# Tuning a minibinder against a Nocardioides NYN domain protein

The target is an NYN domain-containing protein from Nocardioides, possibly just one domain of it: MSSNLAAVLPLKAAHSPRGRQLILVDIENVVGGAVLTPAAARWARTQIESVLSVRADDHVVIGMSHVGLFDSALAWPGKKYVVNSGPNGADLALLAEMESVRVERYDEVVLVSGDGIFTEAVSALIDRGARVTVLTHRAHCSKRLRLAAHETVDLQPGHNISSDNGAAR

The starting design is a 70-residue minibinder: MDEKKLKKLEKLEKKLKEGKDHVQPIDDDDFKIIITVKYKDGKNHISIEIDGATEKAFELLKEIVKILEQ

Predicted structure:
């Protein structure tokens, strides 16, 4: 009997997974803007993984505009990247993913975003039998979204790493 | 980048402009990229899956990003 494999579980997750997870990441919401460097994407990954245990059989879907695709894939490889670059593009990419999800394949859906635009999609997932947890910065979380989810887990406070590329101001 | 991969990128670009559903696999010995385009409500919804985090895969991803910028 190979009993030692369980000992490799992450030690510092604040949220205990309920089983196989679908993890939907609004990475621009986490960084507070477009992902302009690999360091910003890596910071977002670190913030999420500090409170959420991400296992090998979990599915991670990361939404962004085309601007952040390369840096996000570099910093958090081997995942699914959903891209839409119009107004609210990253949100629309994730909303489309939520519409098509096969909820019976997962014991939990984790949405990493505080944006209220996701409220109706979360409610729809719950109506379809999903267990939905929202993981987000407390200061940036829509009240409607927090009330819609089964559980809300706060990301730790921290400054956003989004780069200011010399914006004309 | 070889001619076969370039033709696959050209096909992807054409499908995005036409607003049509499309699945574009691009394979190599040590990586696979799958780009899925679903056209709905007047918008392209694009997903990308990368198996194999190799230098060649990221070189190809740069070209894909250029197509998506259009």
């Amino acid at each position: 009997m190979s009993s030692n494999l369980a000992a490799v579980l992450p030690l510092k997750a604040a949220h205990s997974p309920r089983g196989r997870q679908l993890i939907l990441v609004d990475i621009e919401n986490v960084v507070g803007g477009a992902v302009l460097t690999p360091a910003a994407a890596r910071w977002a990954r670190t913030q999420i993984e500090s409170v959420l245990s991400v296992r090998a059989d979990d599915h991670v879907v990361i939404g962004m505009s085309h601007v952040g695709l390369f840096d996000s894939a570099l910093a958090w490889p081997g995942k699914k990247y959903v891209v839409n670059s119009g107004p609210n593009g990253a949100d629309l990419a994730l909303l489309a993913e939520m519409e098509s999800v096969r909820v019976e394949r997962y014991d939990e859906v984790v949405l990493v975003s505080g944006d209220g635009i996701f409220t109706e999609a979360v409610s729809a997932l719950i109506d379809r039998g999903a267990r939905v947890t929202v993981l987000t910065h407390r200061a940036h979380c829509s009240k409607r979204l927090r009330l819609a989810a089964h559980e809300t887990v706060d990301l730790q406070p921290g400054h956003n790493i989004s780069s200011d590329n010399g914006a004309a101001r | 980048m070889d001619e076969k991969k370039l033709k696959k990128l050209e096909k992807l670009e054409k499908k995005l402009k036409e607003g049509k559903d499309h699945v574009q696999p691009i394979d190599d010995d040590d990586f696979k990229i799958i780009i899925t385009v679903k056209y709905k409500d007047g918008k392209n919804h694009i997903s990308i899956e990368i198996d194999g985090a190799t230098e060649k895969a990221f070189e190809l991803l740069k070209e894909i990003v250029k197509i998506l910028e259009q």

Every complex described here is a computed model, and every binding outcome is a prediction rather than a measurement.

## The site

The target offers a β-strand, Lys80 to Asn84, which pairs with the binder's third strand through backbone hydrogen bonds. Nearby, a target helix presents His66, Leu69, Phe70, Ala73 and Leu74, a largely hydrophobic face covered by the binder's second helix. The target's Leu92, Ala96 and Glu99, also helical, meet side chains from the binder's strands.

## Step 1: K43Q

Problem: Would you expect K43Q, in the binder's third strand, to loosen its hold on the target?

Solution: No, the predicted hold tightens. Lys43 rests against the target's Leu92, whereas neutral Gln43 hydrogen-bonds to the target's Asn84. This pairing of amides may explain the gain, which comes even though binder Ile50 loses contact with target Tyr81. K43Q is carried forward.

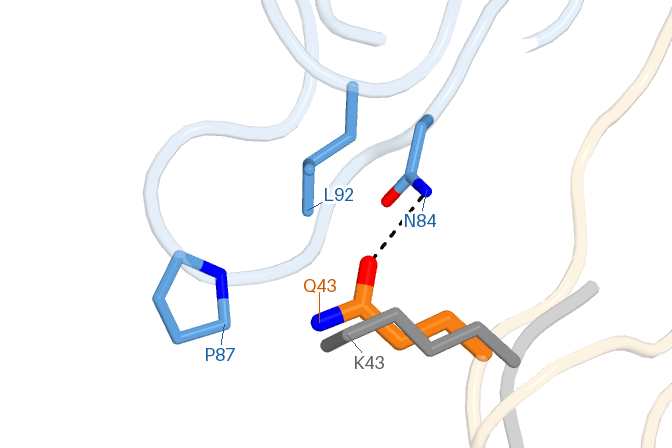
K43Q, with the old side chain in gray, the new one in orange, and the target's Asn84, Pro87 and Leu92 in blue. Only one of the repeated predictions is pictured each time, with dashes for its possible hydrogen bonds; the text counts only contacts that most of the models share.

## Step 2: I46V

Problem: Does I46V, in the same strand, weaken or strengthen the binder's grip?

Solution: Neither, the modelled grip is essentially unchanged. The shorter valine gives up isoleucine's packing against target Val83 but keeps the backbone hydrogen bond to it, suggesting that the packing adds little. Ile46 stays.

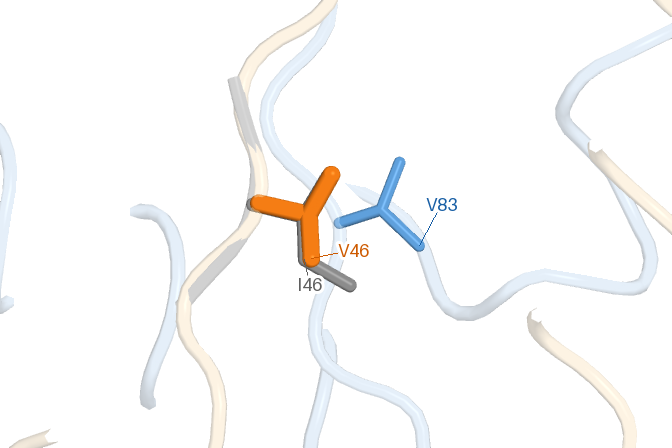
I46V beside the target's Val83.

## Step 3: A53M

Problem: Is A53M, in a binder loop, a downgrade from the best design so far?

Solution: Yes, a predicted downgrade. Ala53 only grazes the target's Pro77, while methionine settles against both Pro77 and Ala73. Elsewhere, binder Ile50 regains target Tyr81, but binder Gln43 loses its hydrogen bond. The larger side chain may buy local packing at the expense of the wider fit, and Ala53 remains.

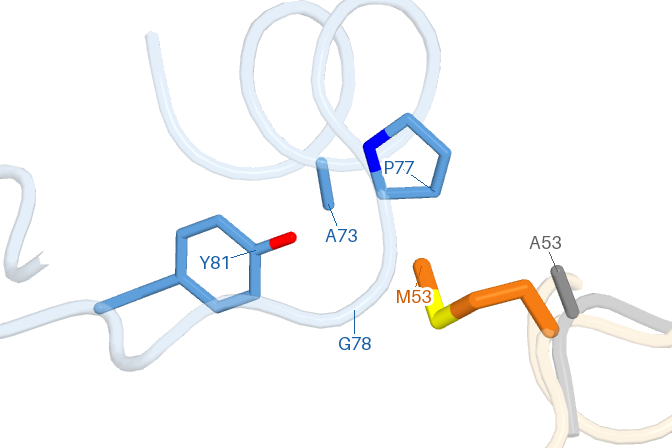
A53M with the target's Ala73, Pro77, Gly78 and Tyr81.

## Step 4: I48W

Problem: Would you expect I48W, in the binder's third strand, to loosen the hold?

Solution: Yes, the computed hold loosens sharply. Ile48 packs against target Leu69 and forms a backbone hydrogen bond with target Tyr81. Tryptophan touches the target's His66, Leu69 and Val83, but the binder shifts and that backbone bond moves to Val83.

Binder Ile46 and Gln43 lose their hydrogen bonds to the target, and the salt bridge from binder Lys40 to target Glu99 breaks. The indole ring seems too bulky for the original strand pairing. Ile48 stays.

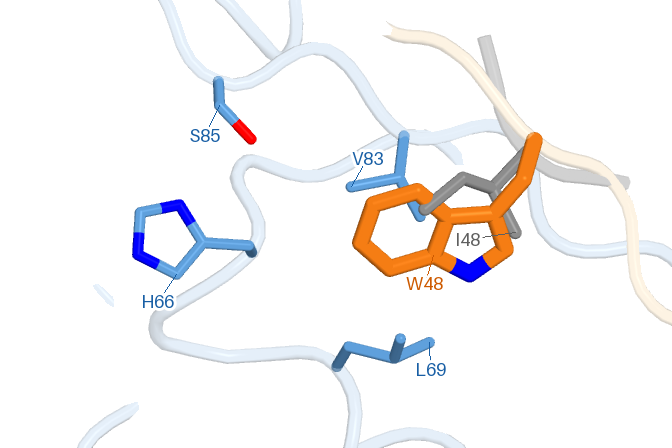
I48W near the target's His66, Leu69, Val83 and Ser85, with the old binder laid onto the new pose.

## Step 5: F58V

Problem: Does F58V, in the binder's second helix, weaken or strengthen the grip?

Solution: It greatly weakens the predicted grip. Phe58 spans the target's Phe70, Ala73 and Leu74, while valine misses Ala73. The binder's Leu61 and Val65 also leave target Leu69, and its Glu69 leaves target His66. Valine is probably too short to fill this patch, and new contacts from binder Ile50 and Thr54 do not make up for it. Phe58 is kept.

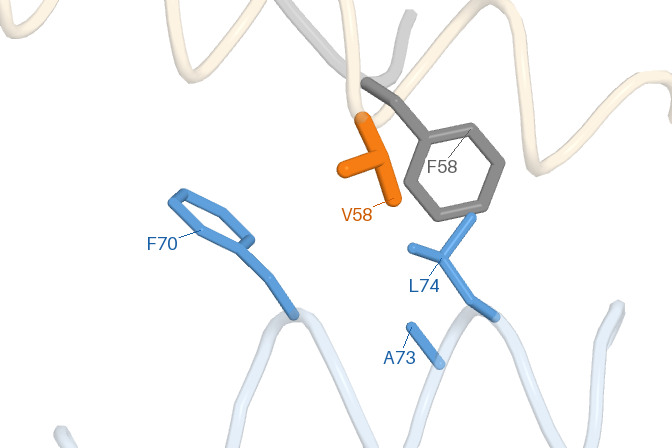
F58V with the target's Phe70, Ala73 and Leu74.

## Step 6: S47N

Problem: Should S47N, in the binder's third strand, count as a downgrade from the best design so far?

Solution: Yes, a large predicted downgrade. Ser47 only brushes the target's Lys80, Tyr81 and Val82, yet with asparagine the binder cannot be placed reliably on the target. That leaves no dependable contacts to explain the result. Ser47 stays.

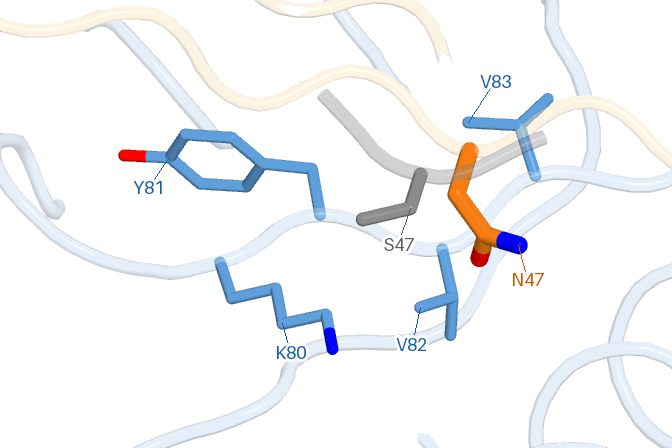
S47N laid onto the earlier design's pose, beside the target's Lys80, Tyr81, Val82 and Val83.

## Step 7: E49M

Problem: Would you expect E49M, further along that strand, to loosen the hold?

Solution: No, the modelled hold is about the same. Glutamate and methionine both lie against the target's Lys80, so the contact may depend more on a long side chain than on negative charge. Glu49 is retained.

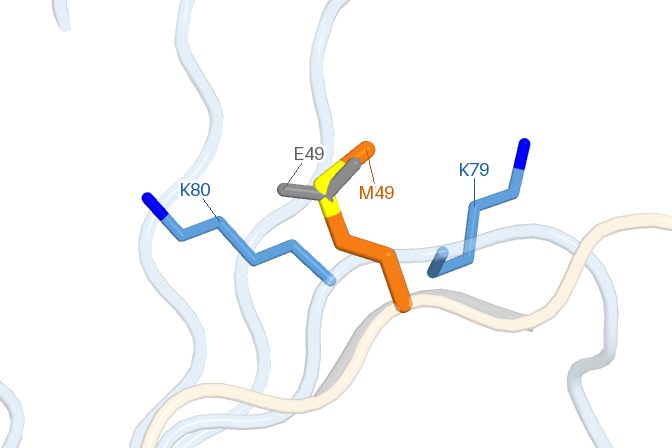
E49M next to the target's Lys79 and Lys80.

## Step 8: E69G

Problem: Does E69G, near the end of the binder's second helix, weaken or strengthen the grip?

Solution: It strengthens the predicted grip. Glu69 leans on the target's His66, whereas glycine hardly reaches it, and binder Val65 now packs against that histidine. Removing a long, charged side chain may let the helix end sit more comfortably. E69G joins K43Q in the best design so far.

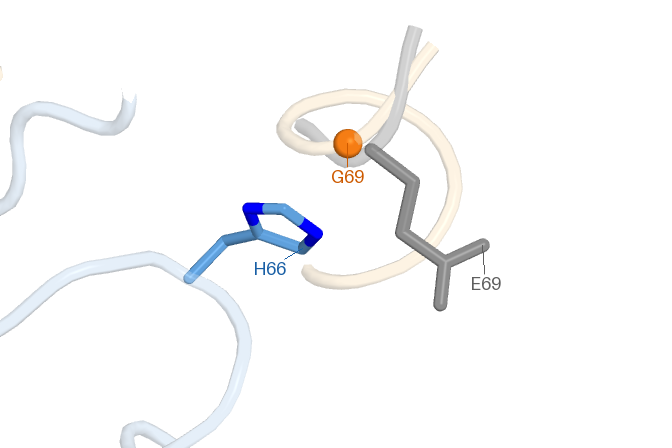
E69G beside the target's His66.

## Step 9: S47K

Problem: Is S47K, in the binder's third strand, a downgrade from the best design so far?

Solution: Yes, a computed downgrade. Where serine makes only glancing contact, lysine packs against the target's Lys80 and Val82 and forms a salt bridge with its Glu97. It also brings a like charge close to Lys80, and binder His45 loses target Ala96. Repulsion could contribute, but neutral asparagine also fares badly, so limited room may be the shared cause. Ser47 stays.

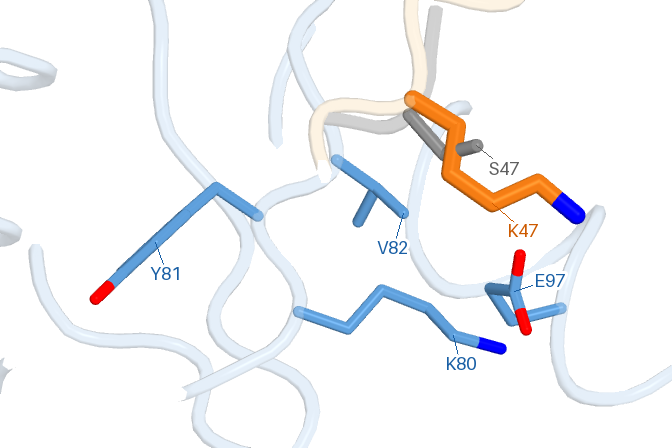
S47K among the target's Lys80, Tyr81, Val82 and Glu97.

## Step 10: K62R

Problem: Would you expect K62R, in the binder's second helix, to loosen the hold?

Solution: No, the predicted hold is essentially unchanged. Both side chains are long and positively charged, and both rest on the target's Phe70, so they probably do the same job. Lys62 remains.

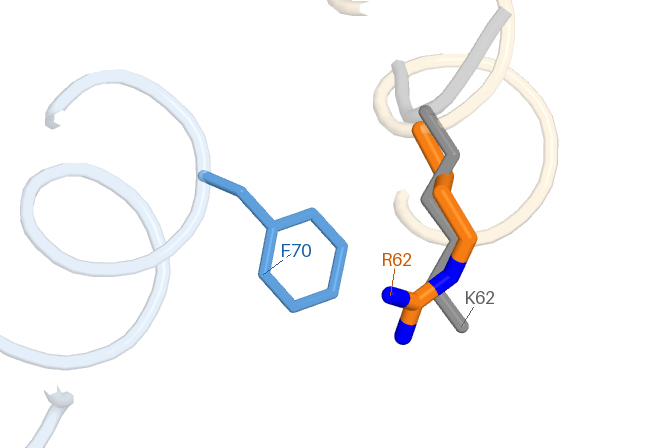
K62R with the target's Phe70.

## Step 11: L68T

Problem: Does L68T, late in the same helix, weaken or strengthen the grip?

Solution: It weakens the modelled grip severely. Leu68 lightly touches the target's His66, Leu69, Val83 and Ser85, and threonine no longer reaches the hydrophobic pair, Leu69 and Val83. Target Ala73 trades binder Phe58 for Thr54, while binder Ile50 picks up target Tyr81.

Such faint contacts at position 68 hardly explain so large an effect. Leucine may help seat the helix, a role less suited to polar, β-branched threonine. Leu68 is kept.

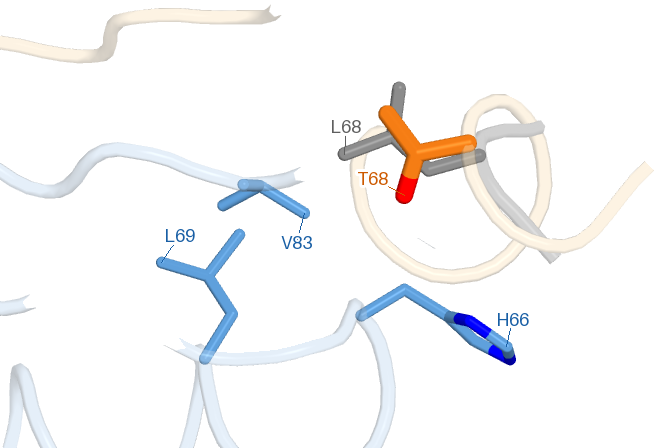
L68T near the target's His66, Leu69 and Val83.

## Step 12: S47Y

Problem: Should S47Y, in the binder's third strand, be considered a downgrade from the best design so far?

Solution: Yes, a steep predicted downgrade. Tyrosine packs against the target's Lys80 and Val82, which serine only skims, and binder Ile50 and Thr54 gain contacts. However, the binder's His45, Phe58 and Leu61 lose the target's Ala96, Ala73 and Leu69, respectively. Together with asparagine and lysine, this suggests that larger side chains here disturb the fit. Ser47 stays.

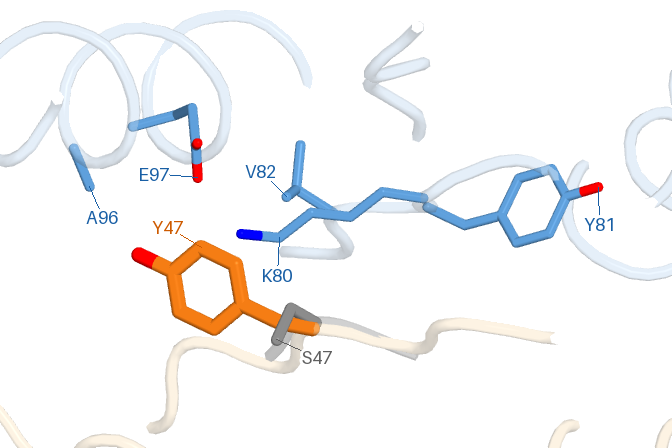
S47Y with the target's Lys80, Tyr81, Val82, Ala96 and Glu97.

## Step 13: F58M

Problem: Would you expect F58M, in the binder's second helix, to loosen the hold?

Solution: No, the computed hold is much the same. Like phenylalanine, methionine covers the target's Phe70, Ala73 and Leu74. An aromatic ring therefore seems unnecessary if a hydrophobic chain reaches far enough. The design keeps Phe58.

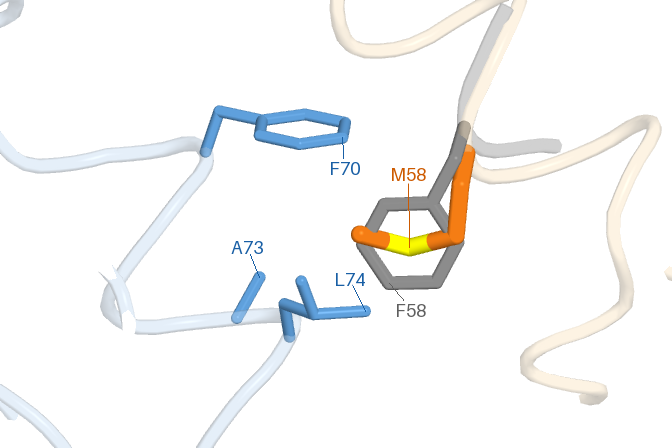
F58M beside the target's Phe70, Ala73 and Leu74.

## Step 14: F58L

Problem: Does F58L, at the same binder position, weaken or strengthen the grip?

Solution: It weakens the predicted grip. Leucine keeps the target's Phe70 and Leu74 but, like valine, misses Ala73. Both phenylalanine and methionine make that contact, which points to reach as the deciding property. Phe58 remains.

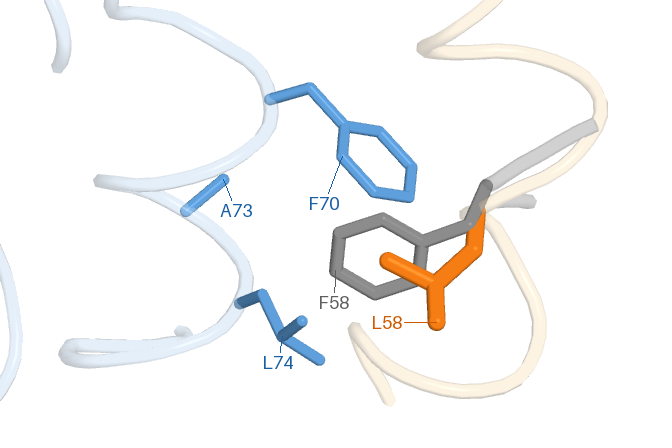
F58L near the target's Phe70, Ala73 and Leu74.

## Step 15: G69A

Problem: Is G69A, near the end of the binder's second helix, a downgrade from the best design so far?

Solution: No, it is predicted to be essentially a lateral move. Alanine packs against target His66, which glycine scarcely meets, while binder Val65 loses that histidine and binder Ile46 loses its packing on target Val83. The earlier gain thus probably reflects removing glutamate more than anything unique to glycine. Gly69 stays.

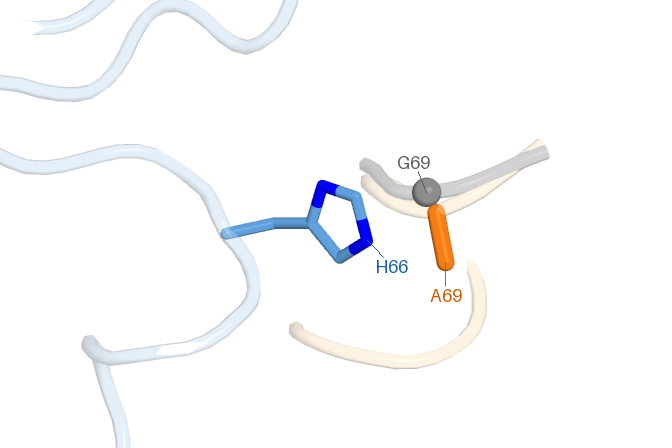
G69A next to the target's His66.

## Step 16: I46L

Problem: Would you expect I46L, in the binder's third strand, to loosen the hold?

Solution: No, the modelled hold is about the same. Leucine, like valine, keeps the backbone hydrogen bond to target Val83 and drops the packing. Binder His45 gains a hydrogen bond to target Asn84, and binder Leu68 settles against target His66, with no clear net benefit. Ile46 is retained.

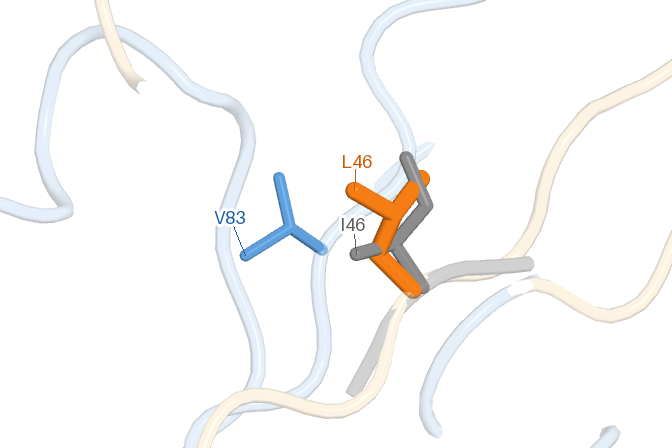
I46L with the target's Val83.

## The resulting design

The best design overall carries K43Q and E69G: MDEKKLKKLEKLEKKLKEGKDHVQPIDDDDFKIIITVKYKDGQNHISIEIDGATEKAFELLKEIVKILGQ

It is predicted to bind better than the starting design, and its interface is modelled with confidence.

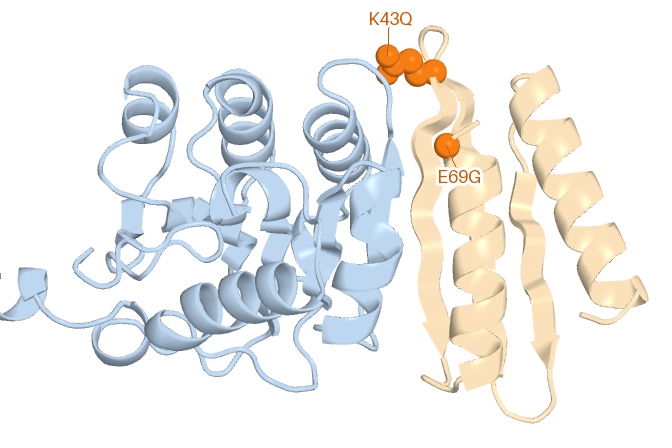
The whole final complex, with the target in pale blue, the binder in pale orange, and the side chains that differ from the start as orange spheres.

## What this target wants

The predictions favor an undisturbed strand pairing, with the binder's Ile46 and Ile48 bonded through their backbones to the target's Val83 and Tyr81. Binder position 46 accepts valine or leucine, and 49 accepts methionine. Position 48 prefers isoleucine to bulky tryptophan, and 47 prefers small serine to every replacement tried. Nearby, the models favor binder Gln43 bonding to target Asn84, in a fit that also keeps binder His45 on target Ala96 and binder Lys40 paired with target Glu99.

On the binder's helix, the predictions favor a long hydrophobic side chain at 58, phenylalanine or methionine, that spans the target's Phe70, Ala73 and Leu74. The binder's Leu61, Val65 and either lysine or arginine at 62 complete the cover of that target helix. Leucine is preferred at binder position 68, and a small, uncharged residue at 69.

The models disfavor shortening binder position 58, putting threonine at 68, and adding bulk at 47, 48 or 53. The larger side chains tried there often gain local contacts while costing others across the interface.